The target is a 5'-deoxynucleotidase from Sulfolobaceae.

Target sequence: MKLERLLEGAKNLVRTGWMQNGIPSAMGETVASHSFEASILAYVLATELKRKGIEINPEHSALIALFHDAGETLLGDLPKWATSRINKRDAEVEAFDELGIGKELFLELKDLNTNEAKVAKLSDRLSTYLQGLRYKRIGFNVDEIISSYAEEIDKLLSIEPLNQIRELVTRIMNSLNKLNPK

Starting minibinder: GDLDLSNLSADDLSFVKDAIKLFKLLNDPNATDKEIVRQIFKLRDKAEASGSSLQDKMMSVLGNEVFEKYFASQ

All structures and effects on binding described here are computed predictions, not measurements.

The first variant is R38A/D45P/L54D, and its predicted effect is strongly negative. In the starting design, binder R38 and D45 form salt bridges from helix 2 to target E94 and K2, while L54 in helix 3 rests against target W81. The swaps remove both charge pairs, put a proline inside a helix and replace a greasy contact with a carboxylate. Any of these could be costly, and the variant has no reliable docked structure to tell them apart. The starting design remains the template, the best design so far, on which the next variant is built.

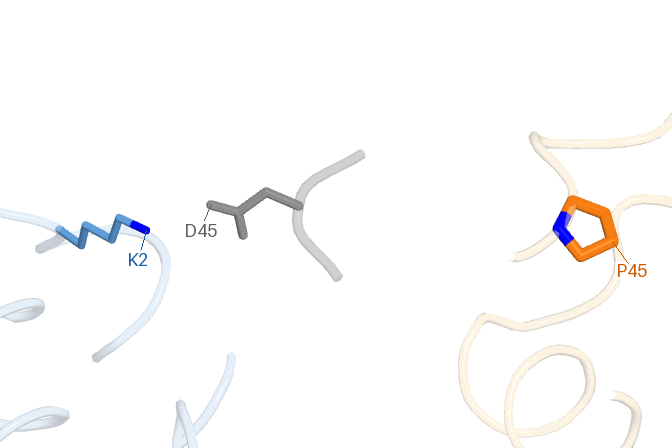
D45P near target K2, with the variant overlaid on the earlier pose, the old side chain in gray, the new one in orange and the target in blue. These views use one predicted model apiece and draw its polar contacts as dashes; the text follows the consensus of the predictions, so the two can differ.

With V37N/D45T/F71V, the modelled interface deteriorates sharply. Binder V37 had been sitting against target I86, A91 and E94, and F71 in helix 4 against target W81. No dependable binding mode emerges, so I can only infer that a polar residue at 37, a smaller one at 71 and the loss of the charge at 45 give up too much together. The template is unchanged.

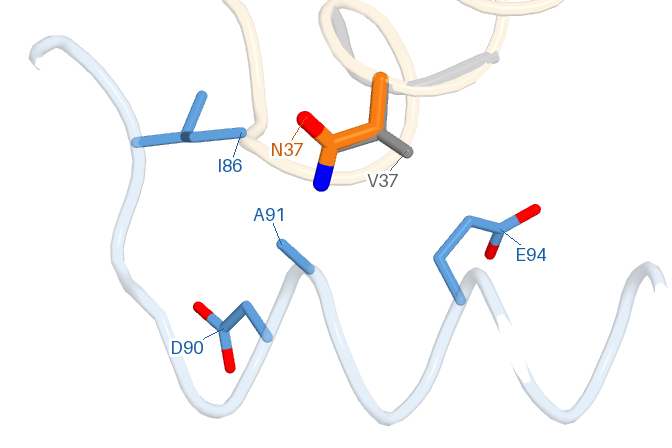
V37N overlaid on the earlier pose, with target I86, D90, A91 and E94.

L26F on its own has a positive predicted effect. The leucine in binder helix 1 touches target R85 and makes a backbone hydrogen bond to it. Phenylalanine keeps both interactions and also reaches target W81, probably because its broad ring suits a surface made of an indole and a long arginine side chain. Elsewhere, binder L54 picks up target P79 and binder Q74 gains a hydrogen bond to R85, although binder D33 loses its bond to the backbone of target N87. F26 goes into the template.

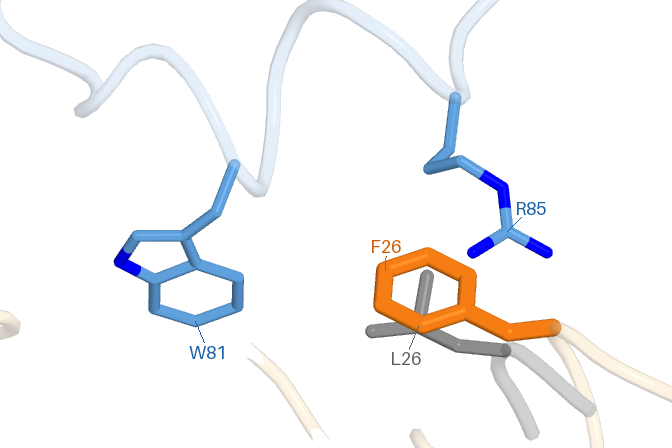
L26F beside target W81 and R85.

Next comes L22W/D33I/I40Y, for which the modelled interface deteriorates. Binder position 22 moves off target W81 and onto P79. I33 removes a negative charge close to target D90 and adds contact with I86 and A91, while Y40 hydrogen bonds to the backbone of target L75 and keeps L78 but gives up A82. The whole binder shifts, and its V37, F41 and R44 each lose a contact. My reading is that the bulkier residues at 22 and 40 unseat helix 2, though none of the swaps is tested alone. They are all dropped.

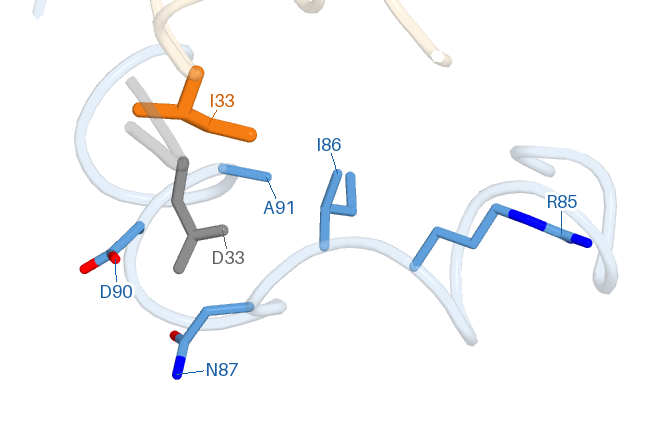
D33I with target R85, I86, N87, D90 and A91.

Q74D leaves the modelled interface essentially unchanged. The glutamine at the binder's C-terminus lies against target R85 and hydrogen bonds to it, whereas the shorter aspartate only grazes target S84. That hydrogen bond therefore seems to contribute little, as is common for an exposed chain end. The template keeps Q74.

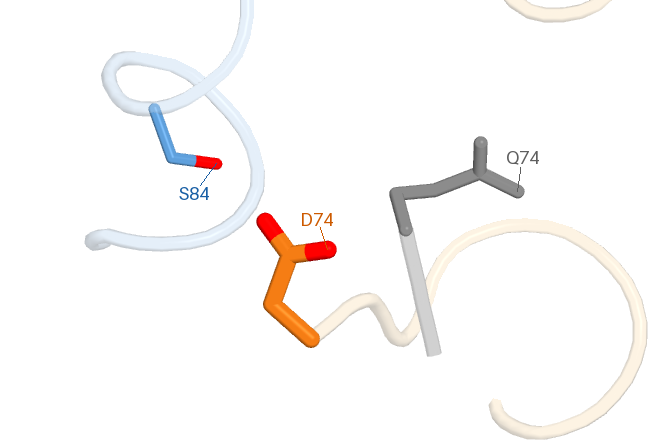
Q74D near target S84, with the old binder overlaid on the new pose.

For F41D/L54W/Q74D, the predicted effect is heavily negative. Binder F41 had covered target L74, L75, E94, A95 and E98. Aspartate keeps only L74 from that set, forms salt bridges with target K2 and R5, and sits close to the like charge of E98. Binder W54 leaves target P79 and W81 for D77 and L78, D74 has no lasting contact, and the binder changes position. Since Q74D was neutral alone, suspicion falls on the other two swaps. New salt bridges apparently cannot make up for the lost hydrophobic packing, and the variant is discarded.

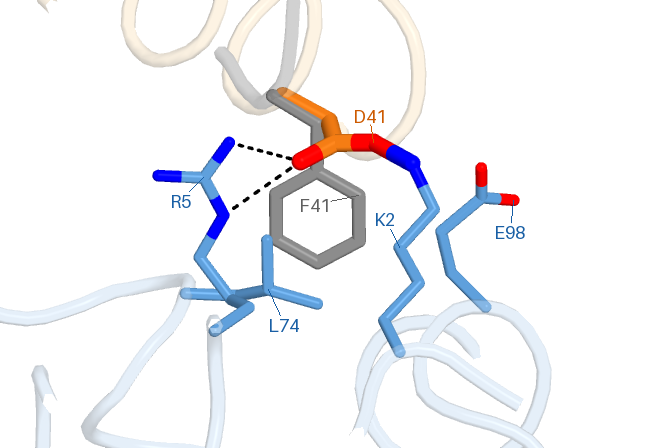
F41D with target K2, R5, L74 and E98, with the old binder overlaid on the new pose.

The modelled interface deteriorates badly with F26N/L54M/Q55L. All three binder positions meet target W81 in the template, F26 and L54 by packing and Q55 through a hydrogen bond. Asparagine lacks the ring and leucine cannot make that bond, so weakening several contacts to one tryptophan is a plausible cause. The complex is too uncertain to check this, and nothing carries forward.

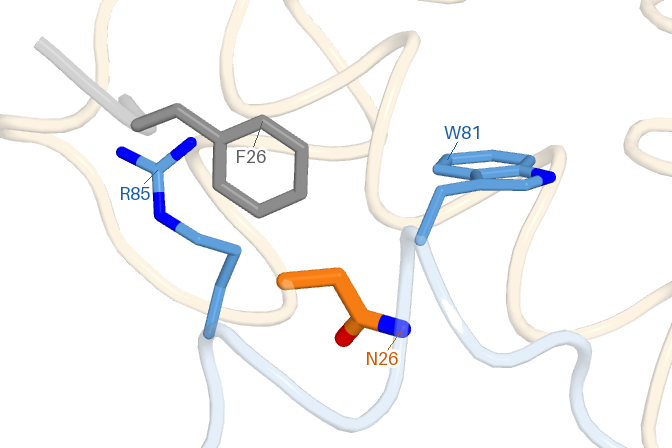
F26N overlaid on the earlier pose, next to target W81 and R85.

F26L/R38K/R44Q has a negative predicted effect. Going back to leucine at binder position 26 loses target W81, and K38 touches target E94 without the salt bridge that arginine made. Q44 still contacts target L78 and hydrogen bonds to the backbone of L74, but it has no charge to pair with D77. Undoing L26F could explain the result by itself, so this says little about the two arginines. The template stays as it is.

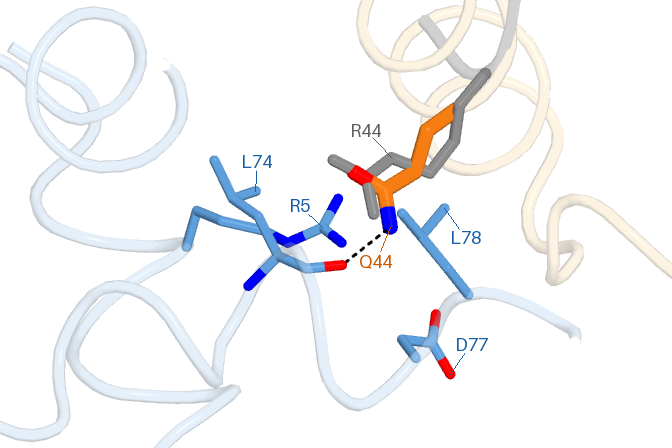
R44Q among target R5, L74, D77 and L78.

The single swap F41H makes the modelled interface deteriorate severely. Histidine keeps target L74 and E98, hydrogen bonds to the latter and touches L78, but it loses L75, E94 and A95. Binder L22 also comes off target W81, and binder R44 stops packing against target L74. This site seems to need a large nonpolar face, for which a smaller polar ring is a poor substitute even with an added hydrogen bond. F41 is retained.

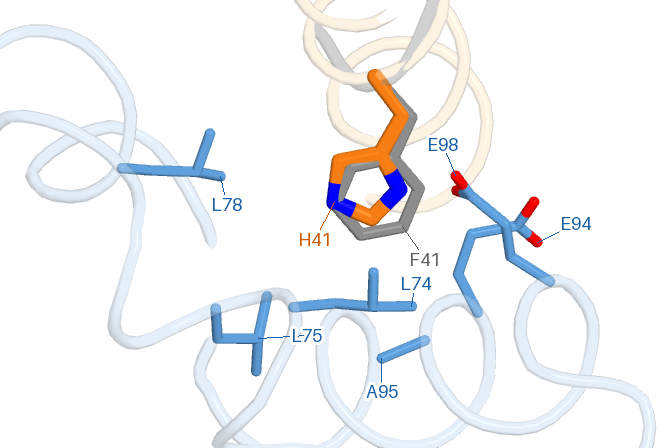
F41H surrounded by target L74, L75, L78, E94, A95 and E98.

With F26M, the predicted effect is negative. Methionine reaches target W81 but loses both the packing and the backbone hydrogen bond to R85, and binder Q74 lets go of R85 too. Leucine at this position covered only R85, and methionine covers only W81. The phenyl ring's advantage may be that it is wide enough to span the two, and it stays in the template.

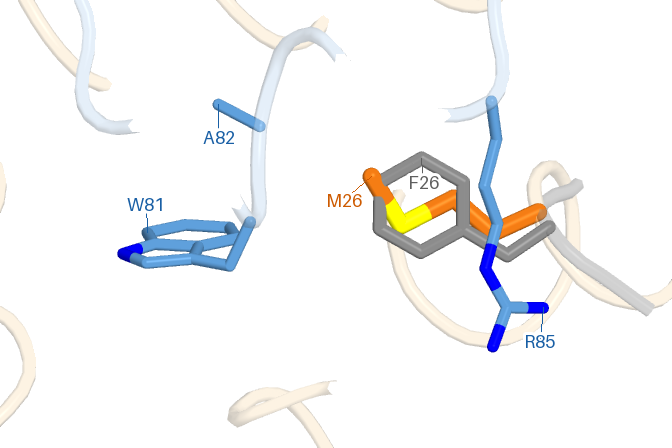
F26M with target W81, A82 and R85.

K34F/I36M/L54F makes the modelled interface deteriorate. Each new binder residue touches more of the target: F34 adds D90 and V93 to E94, M36 reaches I86, and F54 adds L78 to P79 and W81. However, binder L22 and F26 both lose target W81, and binder F41 loses target L75. The extra bulk may be displacing contacts that matter more than those it creates, though I can't assign that to one swap. None is kept.

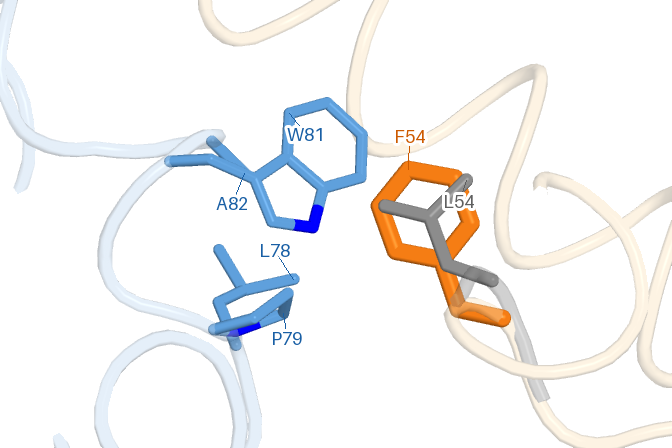
L54F against target L78, P79, W81 and A82.

The predicted effect of K34R/R44H/Q55R is very negative. In the template, binder K34 touches target E94, R44 pairs with target D77 while lying across L74 and L78, and Q55 hydrogen bonds to target W81. Histidine is short and mostly uncharged, so it would be unlikely to keep the salt bridge, and arginine at 55 might crowd the tryptophan. With no trustworthy placement of the binder, these remain guesses. The template is again unchanged.

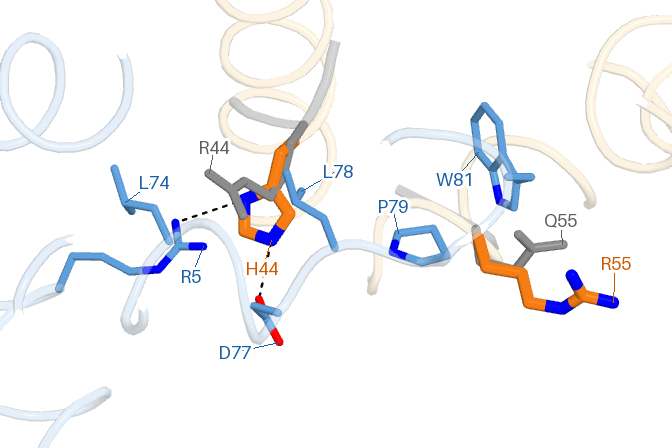
R44H and Q55R with target R5, L74, D77, L78, P79 and W81.

With V37M/E48D/Q55T, the modelled interface improves. Binder M37 touches the same target residues as valine did, I86, A91 and E94, and may fill the space between them better. D48 keeps the salt bridge to target R5 without sitting so close to the negative D77, and T55 preserves the hydrogen bond to target W81. Binder F26 gains target A82 and binder D33 regains the N87 backbone, while the salt bridge from binder R38 to target E94 drops out. The credit can't be divided, and all three swaps enter the template.

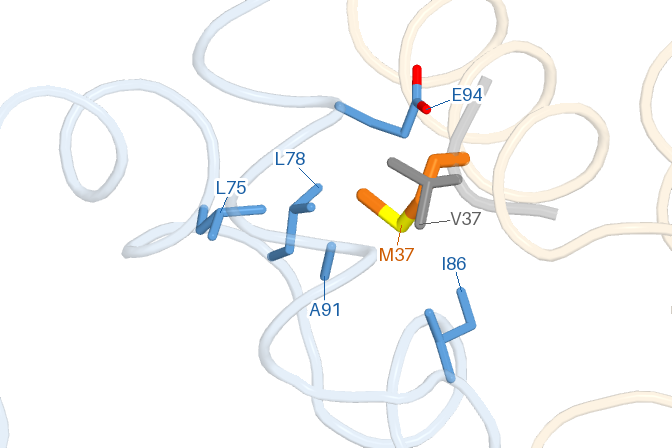
V37M with target L75, L78, I86, A91 and E94.

K24R/R44K/A72L has a positive predicted effect. Binder position 24 makes no sustained contact with either side chain. K44 keeps the salt bridge to target D77 and the packing against L78, while losing the hydrogen bond to the L74 backbone. In helix 4, A72 only brushed target W81, whereas leucine packs against it, and binder F41 now reaches target L78 as well. Fuller coverage of the tryptophan is an appealing explanation, but A72L is not tested alone. The three swaps are carried forward together.

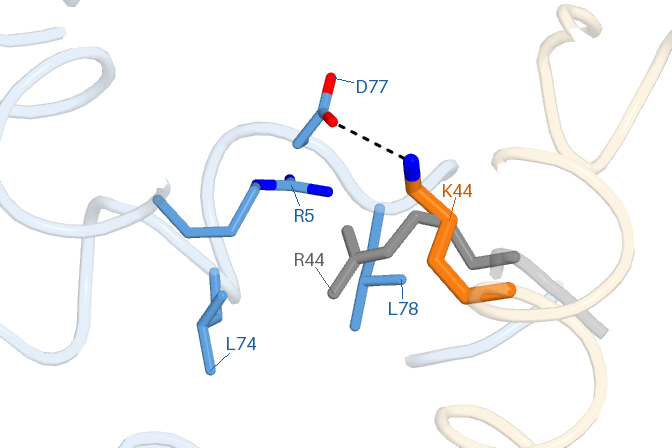
R44K with target R5, L74, D77 and L78.

For K17L/I20M/Y70F, the predicted effect is neutral. None of these binder positions holds a contact with the target before or after the swaps, which fits the lack of change. The template keeps K17, I20 and Y70.

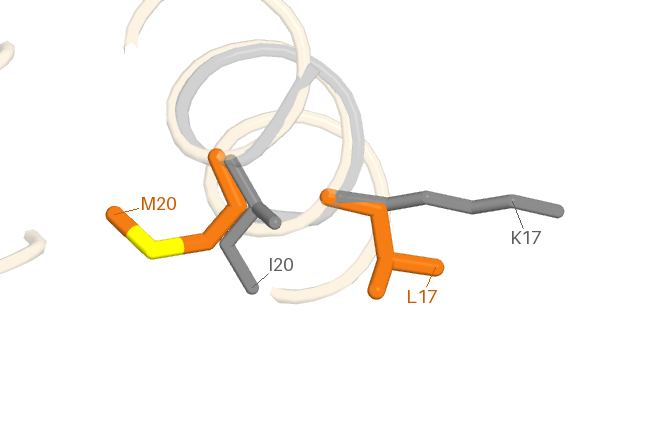
K17L and I20M, with no target residue near enough to be drawn.

The best design overall is thus the starting sequence with K24R/L26F/V37M/R44K/E48D/Q55T/A72L. Its modelled interface is far better than the original and is predicted with confidence.

Final sequence: GDLDLSNLSADDLSFVKDAIKLFRLFNDPNATDKEIMRQIFKLKDKADASGSSLTDKMMSVLGNEVFEKYFLSQ

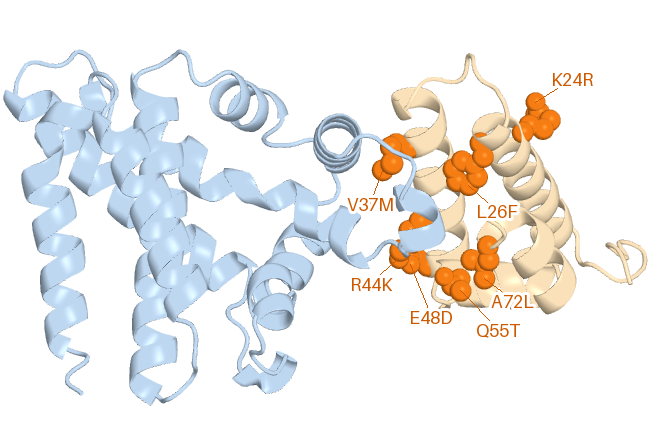
The final complex, with the target in pale blue, the binder in pale orange and the side chains that differ from the start as orange spheres.

Against this target, the predictions favor hydrophobic coverage of two neighboring areas. One is target W81, surrounded by binder L22, L54, M58, F67, F71 and L72, with threonine or glutamine at 55 supplying a hydrogen bond. Beside it, phenylalanine is the preferred residue tried at 26, although in the final model it rests on target A82 and R85 rather than W81. The other area lies under binder helix 2, where F41 covers target L74, L78, A95 and E98, I40 meets L78 and A82, and I36 and M37 meet I86. Single swaps give the firmest support to the phenylalanines at 26 and 41.

Around these areas, the favored design pairs positive binder residues at 38 and 44 with target E94 and D77, and negative ones at 45 and 48 with target K2 and R5, though none of these pairs is tested alone. The predictions argue against polar replacements for the hydrophobic anchors, especially F41, even when they bring new hydrogen bonds or salt bridges. They also argue against combinations of bulky swaps that pull existing contacts off W81 or shift helix 2. The swaps tried at binder positions 17, 20, 70 and 74 offer no predicted gain.